Scientist: The target is a 3'-5' exonuclease from Desulfovibrio: MDMDVLRRRLSCEEINAMPLFHYEGPVQVIRTLEDWKSALPDLRSADLLGFDTETRPSFRKGRRNFPALIQLATANAVYLVQLAFLPFGPHVVEILANPDQVKAGVGIRDDMRDLGRLHDFEPAGLVDLGGVARAHKMPSQGLRTLAANFFGWRISKGSQCSNWSLMELTPRQIAYAATDAWIGRLIFLRMCEMGLIPSCRSACEVAPDSDALAAGSAV

The starting design is a 66-residue minibinder: MTDEQFWELHAKLYEILVKAEEDESIRALVAELTRAAYAALEADASEEVYQDILSRVKRLEKRAGL

Co-folded model of the target and the binder:
């Protein structure tokens, strides 16, 4: 892939003409410590996790958004941790603070700062995909633009501002949240293949070729 | 309810969860009170609602041996 192609600003019309991508692989919604423990072997063994969070926008002046959902994408599945059911703390921090596990996402440092307000911790292994894009002079750093640049896919914005504190996530919310984390994982792998990410040795060594694309589809 | 009040409730609920994670009934109450705290934060609930949630969390702390 030519860097000159990646540095061209895509119009809304160009992106809207692209095939819609959504994640179709396994998803586990985690609401209990038992759910977490069942997911932990896969999460603990992953050298690379796609990462995202969802928050509920505050409509009150001076209030900050609070994390309501954490998404973690391994090669095998996407895990959605509902924080209204399982409070954020040392269980999840084991993964987020492990420097030997890459967490890749857009705006990931802000996400980790917001989580730190719920339970203080030192995040490690972070790769901000927007920061990588900026370092390589790409004109846009958002998740949806990066998906379009690297894959020729559009991904939905449809649930971005929905209520992520609901007792039961809708199928649309699940698909949206899982797709965002999965796409973050795929973008990292593509950037690593192109030599855009220094020091990605451990993630590259464990992530064989593009079998990660087999868990999703473009229409 | 203020952001600081929510963080206090969340921190207490997490400590209860860790202390009594083998007790399914306590875990269920932690989940219920965590949802109540989120709802109260979203609704900008009154001081009285906050104090009610806090008192229920404190009773659960004692039940968990904290």
């Amino acid at each position: 892939m030519d860097m000159d192609v990646l540095r061209r600003r895509l119009s809304c019309e160009e992106i809207n003409a692209m095939p819609l991508f959504h994640y179709e692989g396994p998803v586990q919604v985690i609401r209990t410590l038992e759910d977490w423990k069942s997911a932990l072997p896969d999460l603990r063994s992953a050298d690379l996790l796609g990462f995202d969070t969802e928050t509920r926008p505050s409509f009150r002046k001076g209030r900050r958004n609070f994390p309501a959902l954490i998404q973690l994408a391994t090669a095998n599945a996407v895990y959605l941790v509902q924080l209204a059911f399982l409070p954020f703390g040392p269980h999840v921090v084991e993964i987020l603070a492990n420097p030997d596990q890459v967490k890749a996402g857009v705006g990931i440092r802000d996400d980790m700062r917001d989580l730190g307000r719920l339970h203080d911790f030192e995040p490690a292994g972070l790769v901000d995909l927007g920061g990588v894009a900026r370092a390589h002079k790409m004109p846009s750093q958002g998740l949806r633009t990066l998906a379009a640049n690297f894959f020729g896919w559009r991904i939905s914005k449809g649930s971005q501002c929905s209520n992520w504190s609901l007792m039961e996530l809708t199928p649309r919310q699940i698909a949206y949240a899982a797709t965002d984390a999965w796409i973050g994982r795929l973008i990292f792998l593509r950037m690593c293949e192109m030599g855009l990410i220094p020091s990605c040795r451990s993630a590259c060594e464990v992530a064989p070729d593009s079998d990660a694309l087999a868990a999703g589809s473009a229409v | 309810m203020t952001d600081e009040q929510f963080w206090e409730l969340h921190a207490k609920l997490y400590e209860i969860l860790v202390k009594a994670e083998e007790d399914e009934s306590i875990r269920a109450l932690v989940a219920e009170l965590t949802r109540a705290a989120y709802a109260a934060l979203e609704a900008d609930a009154s001081e009285e609602v906050y104090q009610d949630i806090l008192s229920r969390v404190k009773r659960l702390e004692k039940r968990a041996g904290l």

Where does it sit?

Colleague: Its first two helices lie across a site made largely of target loops, including F66 and the mostly hydrophobic stretch from L83 to P90. The target's L33 and L118 adjoin these, with its charged E34, K37, R60, R63 and R117 nearby. All the structures and effects on binding described here come from a prediction model, not from laboratory measurements.

Scientist: Binder H10 contacts target P87, F88 and L118, and hydrogen-bonds to the backbones of the latter two. What does H10->Y do?

Colleague: It is predicted to be severely damaging. The model cannot place this variant reliably, so there are no new contacts to describe. Tyrosine is probably too long to reproduce histidine's hydrogen bonds. The starting design remains the parent, the best so far, on which each edit is made.

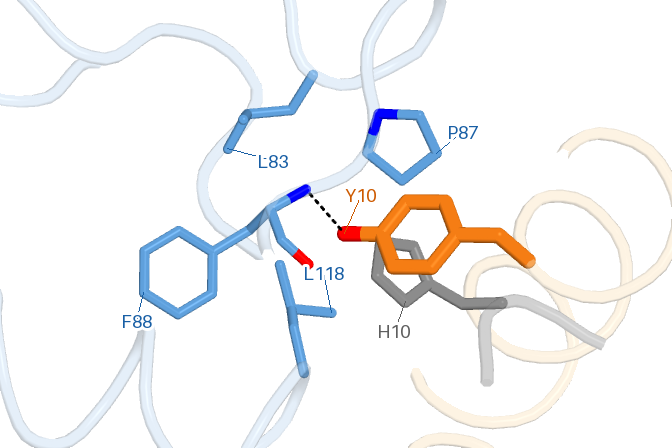
Binder edit H10->Y, old side chain gray and new orange, with target L83, P87, F88 and L118 in blue. In every panel, a dashed line is a polar contact in that particular model; the description keeps to bonds found in a majority of the models.

Scientist: In the same helix, binder F6 rests against target F66. What about F6->D?

Colleague: The modelled interaction gets much weaker, and the parent stays. Again no dependable arrangement emerges. A small, charged aspartate likely cannot replace an aromatic ring against a hydrophobic surface.

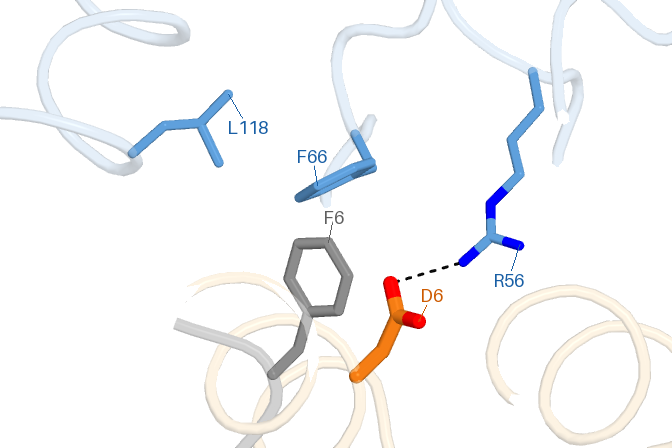
Binder edit F6->D with target R56, F66 and L118.

Scientist: Binder E22, in a loop, only grazes target K37. How does E22->R fare?

Colleague: It is predicted to be tolerated, with no real gain, so it is not kept. The arginine finds no lasting partner on the target, which may be why reversing the charge matters so little.

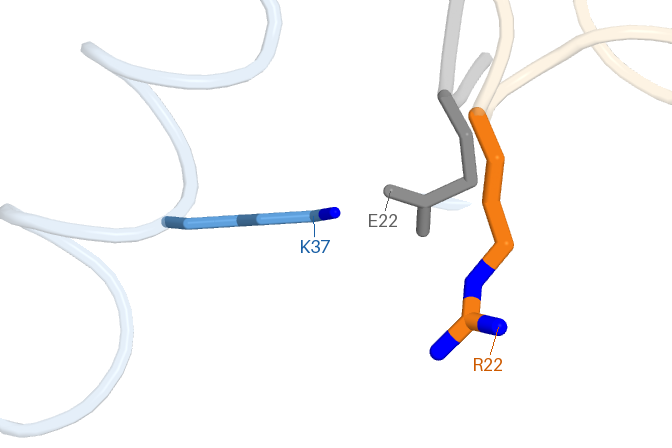
Binder edit E22->R with target K37.

Scientist: Binder W7, in the first helix, lies against target F66 and R117. What happens with W7->R?

Colleague: This variant is expected to be a much stronger binder and becomes the parent. R7 keeps the F66 contact but leaves R117, which now forms a salt bridge with binder D3. Binder Y38 also reaches target A68. Removing the bulky indole may free R117 to pair with the aspartate.

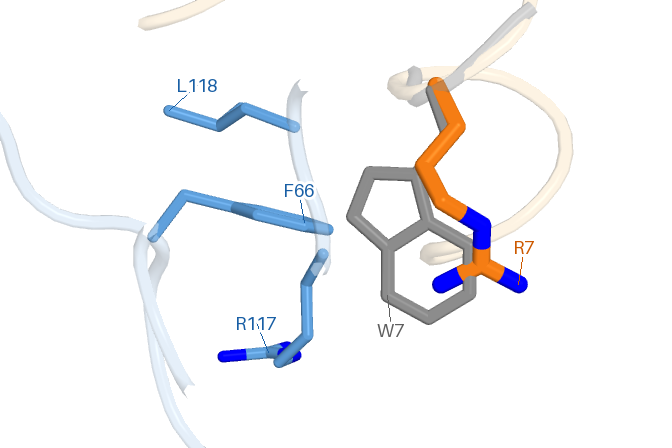
Binder edit W7->R with target F66, R117 and L118.

Scientist: In the second helix, binder R35 touches target A84 and F85, with a backbone-to-backbone hydrogen bond to A84. What about R35->I?

Colleague: The modelled interaction is essentially unchanged, and the parent keeps arginine. I35 touches target A84 and M167, without the F85 contact or the hydrogen bond. Among other shifts, binder Y38 gains target F66 and P67, while binder L17 loses target L33. The gains and losses plausibly cancel.

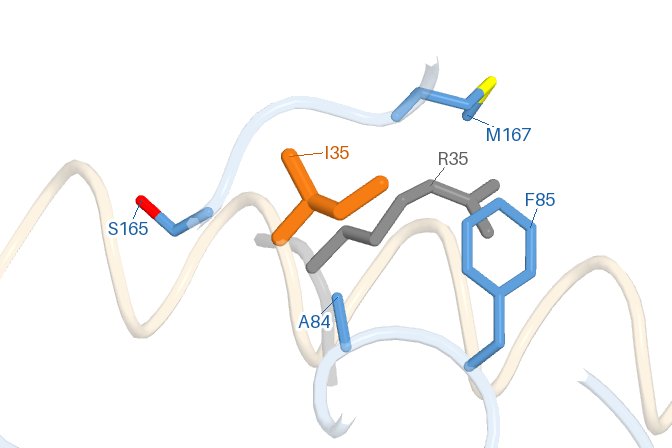
Binder edit R35->I with target A84, F85, S165 and M167.

Scientist: Binder D3, early in the first helix, forms salt bridges with target R63 and R117 and touches F66. What does D3->I do?

Colleague: It is predicted to impair binding, so D3 stays. Isoleucine still meets target F66, but both salt bridges disappear, and binder R7 loses F66. A negative charge seems to suit this spot between two arginines better than a hydrophobic group.

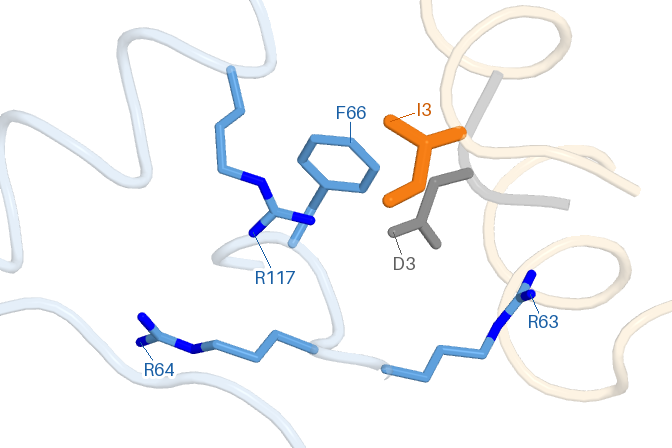
Binder edit D3->I with target R63, R64, F66 and R117.

Scientist: Binder D44, in a loop, makes a salt bridge with target R60. And D44->Y?

Colleague: That is predicted to be tolerated, leaving the parent as it is. Tyrosine lies against target R60 and R63, while the backbone of binder M1 loses its hydrogen bond to R63. Contact between the ring and the arginines may make up for the missing salt bridge.

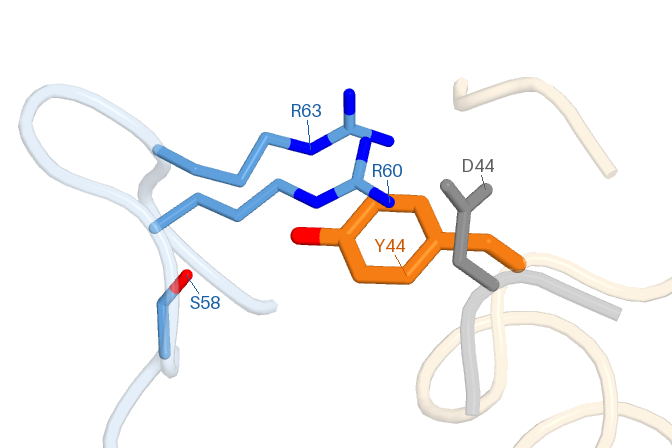
Binder edit D44->Y with target S58, R60 and R63.

Scientist: In this parent, binder F6 contacts target F66 and L118. How does F6->L fare?

Colleague: The variant is expected to be a weaker binder and is set aside. Leucine reaches both residues, but binder M1, R7 and Y14 lose contacts with target R63, F66 and F88, respectively. Taken with the aspartate variant, this suggests that the ring's size and shape matter as well as its hydrophobicity.

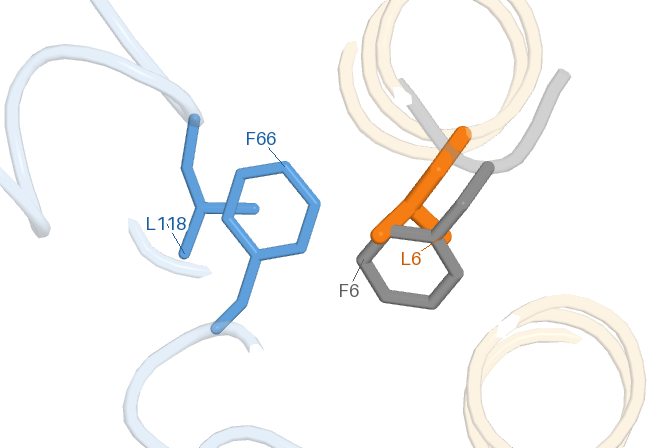
Binder edit F6->L with target F66 and L118.

Scientist: Binder T34, in the second helix, sits against target A84. What comes of T34->W?

Colleague: The modelled interaction gets far weaker, so threonine stays. Tryptophan touches target A84, F85 and P87 and hydrogen-bonds to the backbones of L83 and A84. However, binder R7, H10 and V30 lose their packing against target F66, F88 and P87, respectively. The large ring probably makes its own contacts by propping the helices away from theirs.

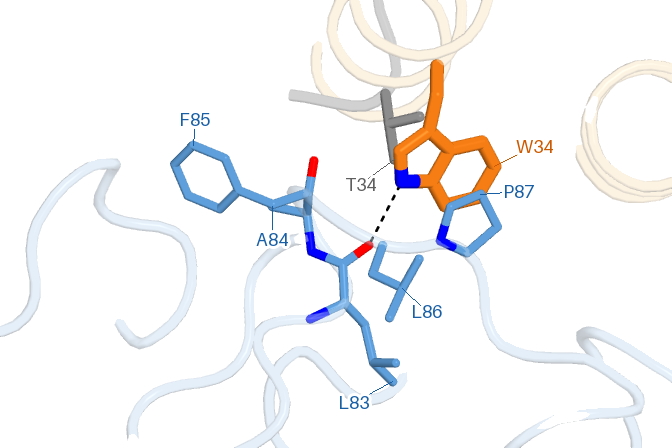
Binder edit T34->W with target L83, A84, F85, L86 and P87.

Scientist: Binder R27, in that same helix, forms a salt bridge with target E34. What does R27->Q do?

Colleague: It is predicted to improve binding, and this variant, which also carries R7, becomes the parent. Glutamine gives up the salt bridge and just brushes target L33. Binder E24 ends up near the like-charged target E34, and binder M1 loses its hydrogen bond to target R63. These contacts do not explain the gain.

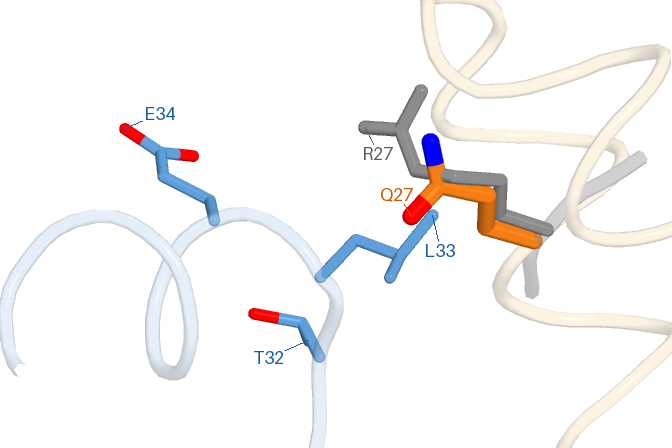
Binder edit R27->Q with target T32, L33 and E34.

Scientist: One turn along, binder A31 touches target F85. What about A31->F?

Colleague: It is predicted to be highly damaging and is not carried forward. Phenylalanine contacts target T32 and F85, but binder L17 loses target L86. Alanine likely lets the helix approach more closely than a ring allows.

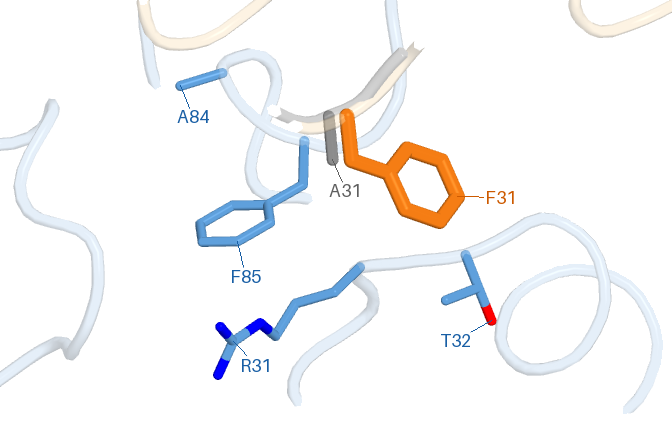
Binder edit A31->F with target R31, T32, A84 and F85.

Scientist: Binder L17, in the first helix, meets target L33 and L86. How does L17->Y fare?

Colleague: This is expected to be a far weaker binder, so leucine stays. Tyrosine keeps both partners and binder E21 gains target L33, but binder T34 loses target P87. Perhaps the longer side chain with its polar hydroxyl fits poorly against two leucines, though the contacts change little for so large an effect.

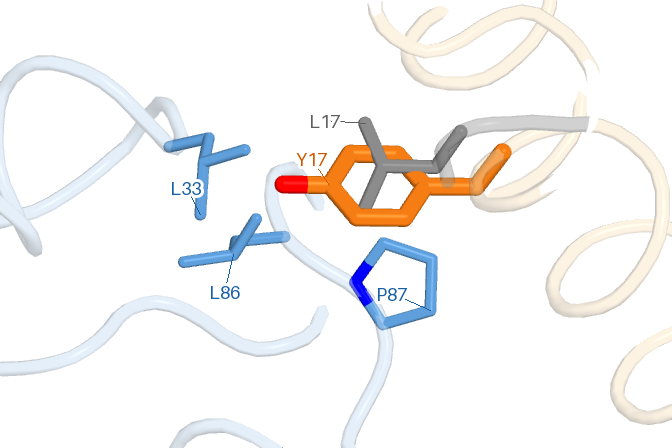
Binder edit L17->Y with target L33, L86 and P87.

Scientist: Binder V30, in the second helix, rests on target P87. What happens with V30->W?

Colleague: It is predicted to impair binding greatly, and the parent stands. Tryptophan touches target F85 as well as P87. Meanwhile binder F6 and R7 lose target F66, R7 shifts to target R117, and binder H10 loses its hydrogen bond to the backbone of target L118. Bulk here appears to unseat the neighbouring helix.

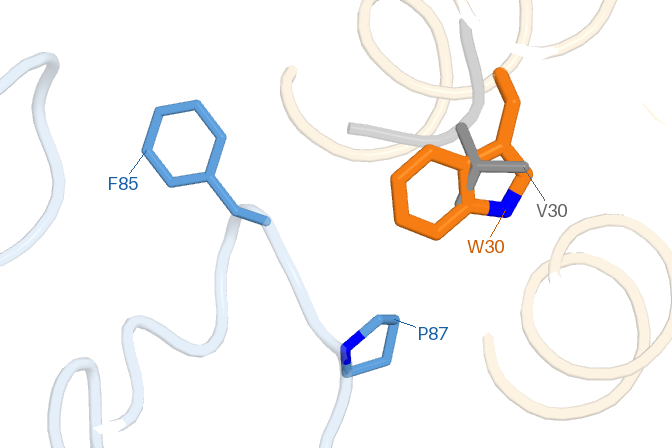
Binder edit V30->W with target F85 and P87.

Scientist: With Q27 in the parent, binder F6 still contacts target F66 and L118. What does F6->L do in this setting?

Colleague: The modelled interaction again gets weaker, so F6 stays. Leucine now reaches only target F66. Binder R7 leaves that residue and hydrogen-bonds to the backbones of target G116 and R117. Both leucine variants separate R7 from F66, suggesting that the ring helps organize this patch.

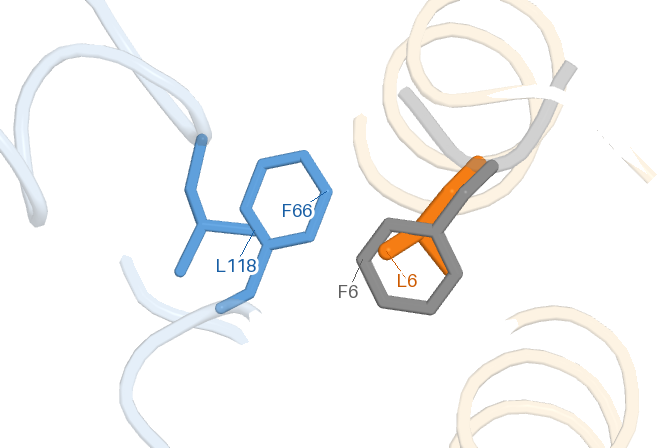
Binder edit F6->L with target F66 and L118.

Scientist: Binder Y14, in the first helix, spans target P87, F88, G89, P90 and H91, with hydrogen bonds to H91. What about Y14->V?

Colleague: It is predicted to be advantageous, and the variant becomes the parent. Valine keeps target P87, G89 and P90. Binder V18 now reaches P90, and binder E21 trades its salt bridge with target K37 for packing and a hydrogen bond with target H91, although binder L17 loses target L86. The smaller side chain may let its neighbours settle against the target.

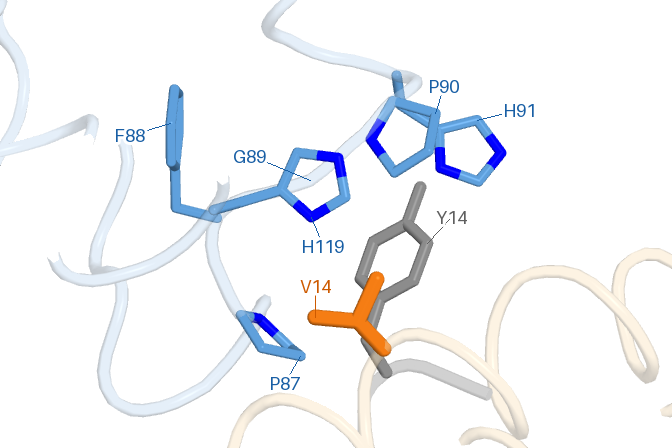
Binder edit Y14->V with target P87, F88, G89, P90, H91 and H119.

Scientist: Which design comes out best overall?

Colleague: The one carrying W7->R, R27->Q and Y14->V. Its interface is modelled with confidence, and it is expected to be a much stronger binder than the start. Its sequence is: MTDEQFRELHAKLVEILVKAEEDESIQALVAELTRAAYAALEADASEEVYQDILSRVKRLEKRAGL

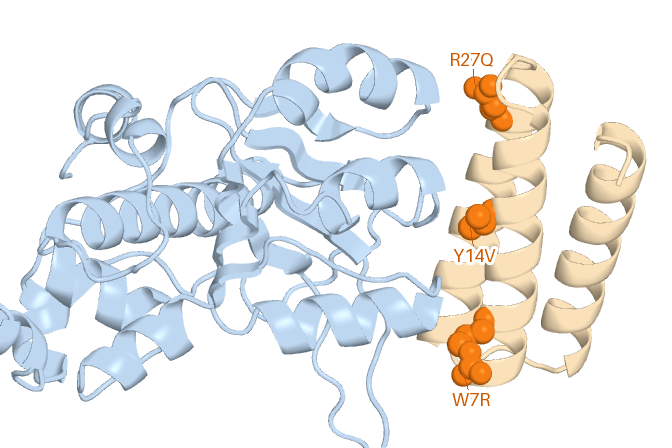
The whole final complex, target pale blue and binder pale orange, with side chains that differ from the start as orange spheres.

Scientist: So what does this target want from a binder?

Colleague: On the binder's first helix, the predictions favor an acidic residue at position 3 between target R63 and R117, phenylalanine at 6 against target F66 and L118, and histidine at 10 bonding to the target backbone. They prefer arginine to tryptophan at 7, and aliphatic side chains to tyrosine further along: valine at 14 by target P90 and leucine at 17 by target L33.

On the second helix, they favor glutamine over arginine at 27, for unclear reasons, and the compact V30, A31 and T34 against target A84, F85 and P87. Binder positions 22, 35 and 44 each tolerate the one alternative tried.

The edits to avoid are those that put large aromatics at binder positions 30, 31 or 34, put tyrosine at 10 or 17, or remove the ring at 6 or the charge at 3. Overall, the predictions seem to favor side chains that let both helices sit snugly over ones that add contacts at a single position.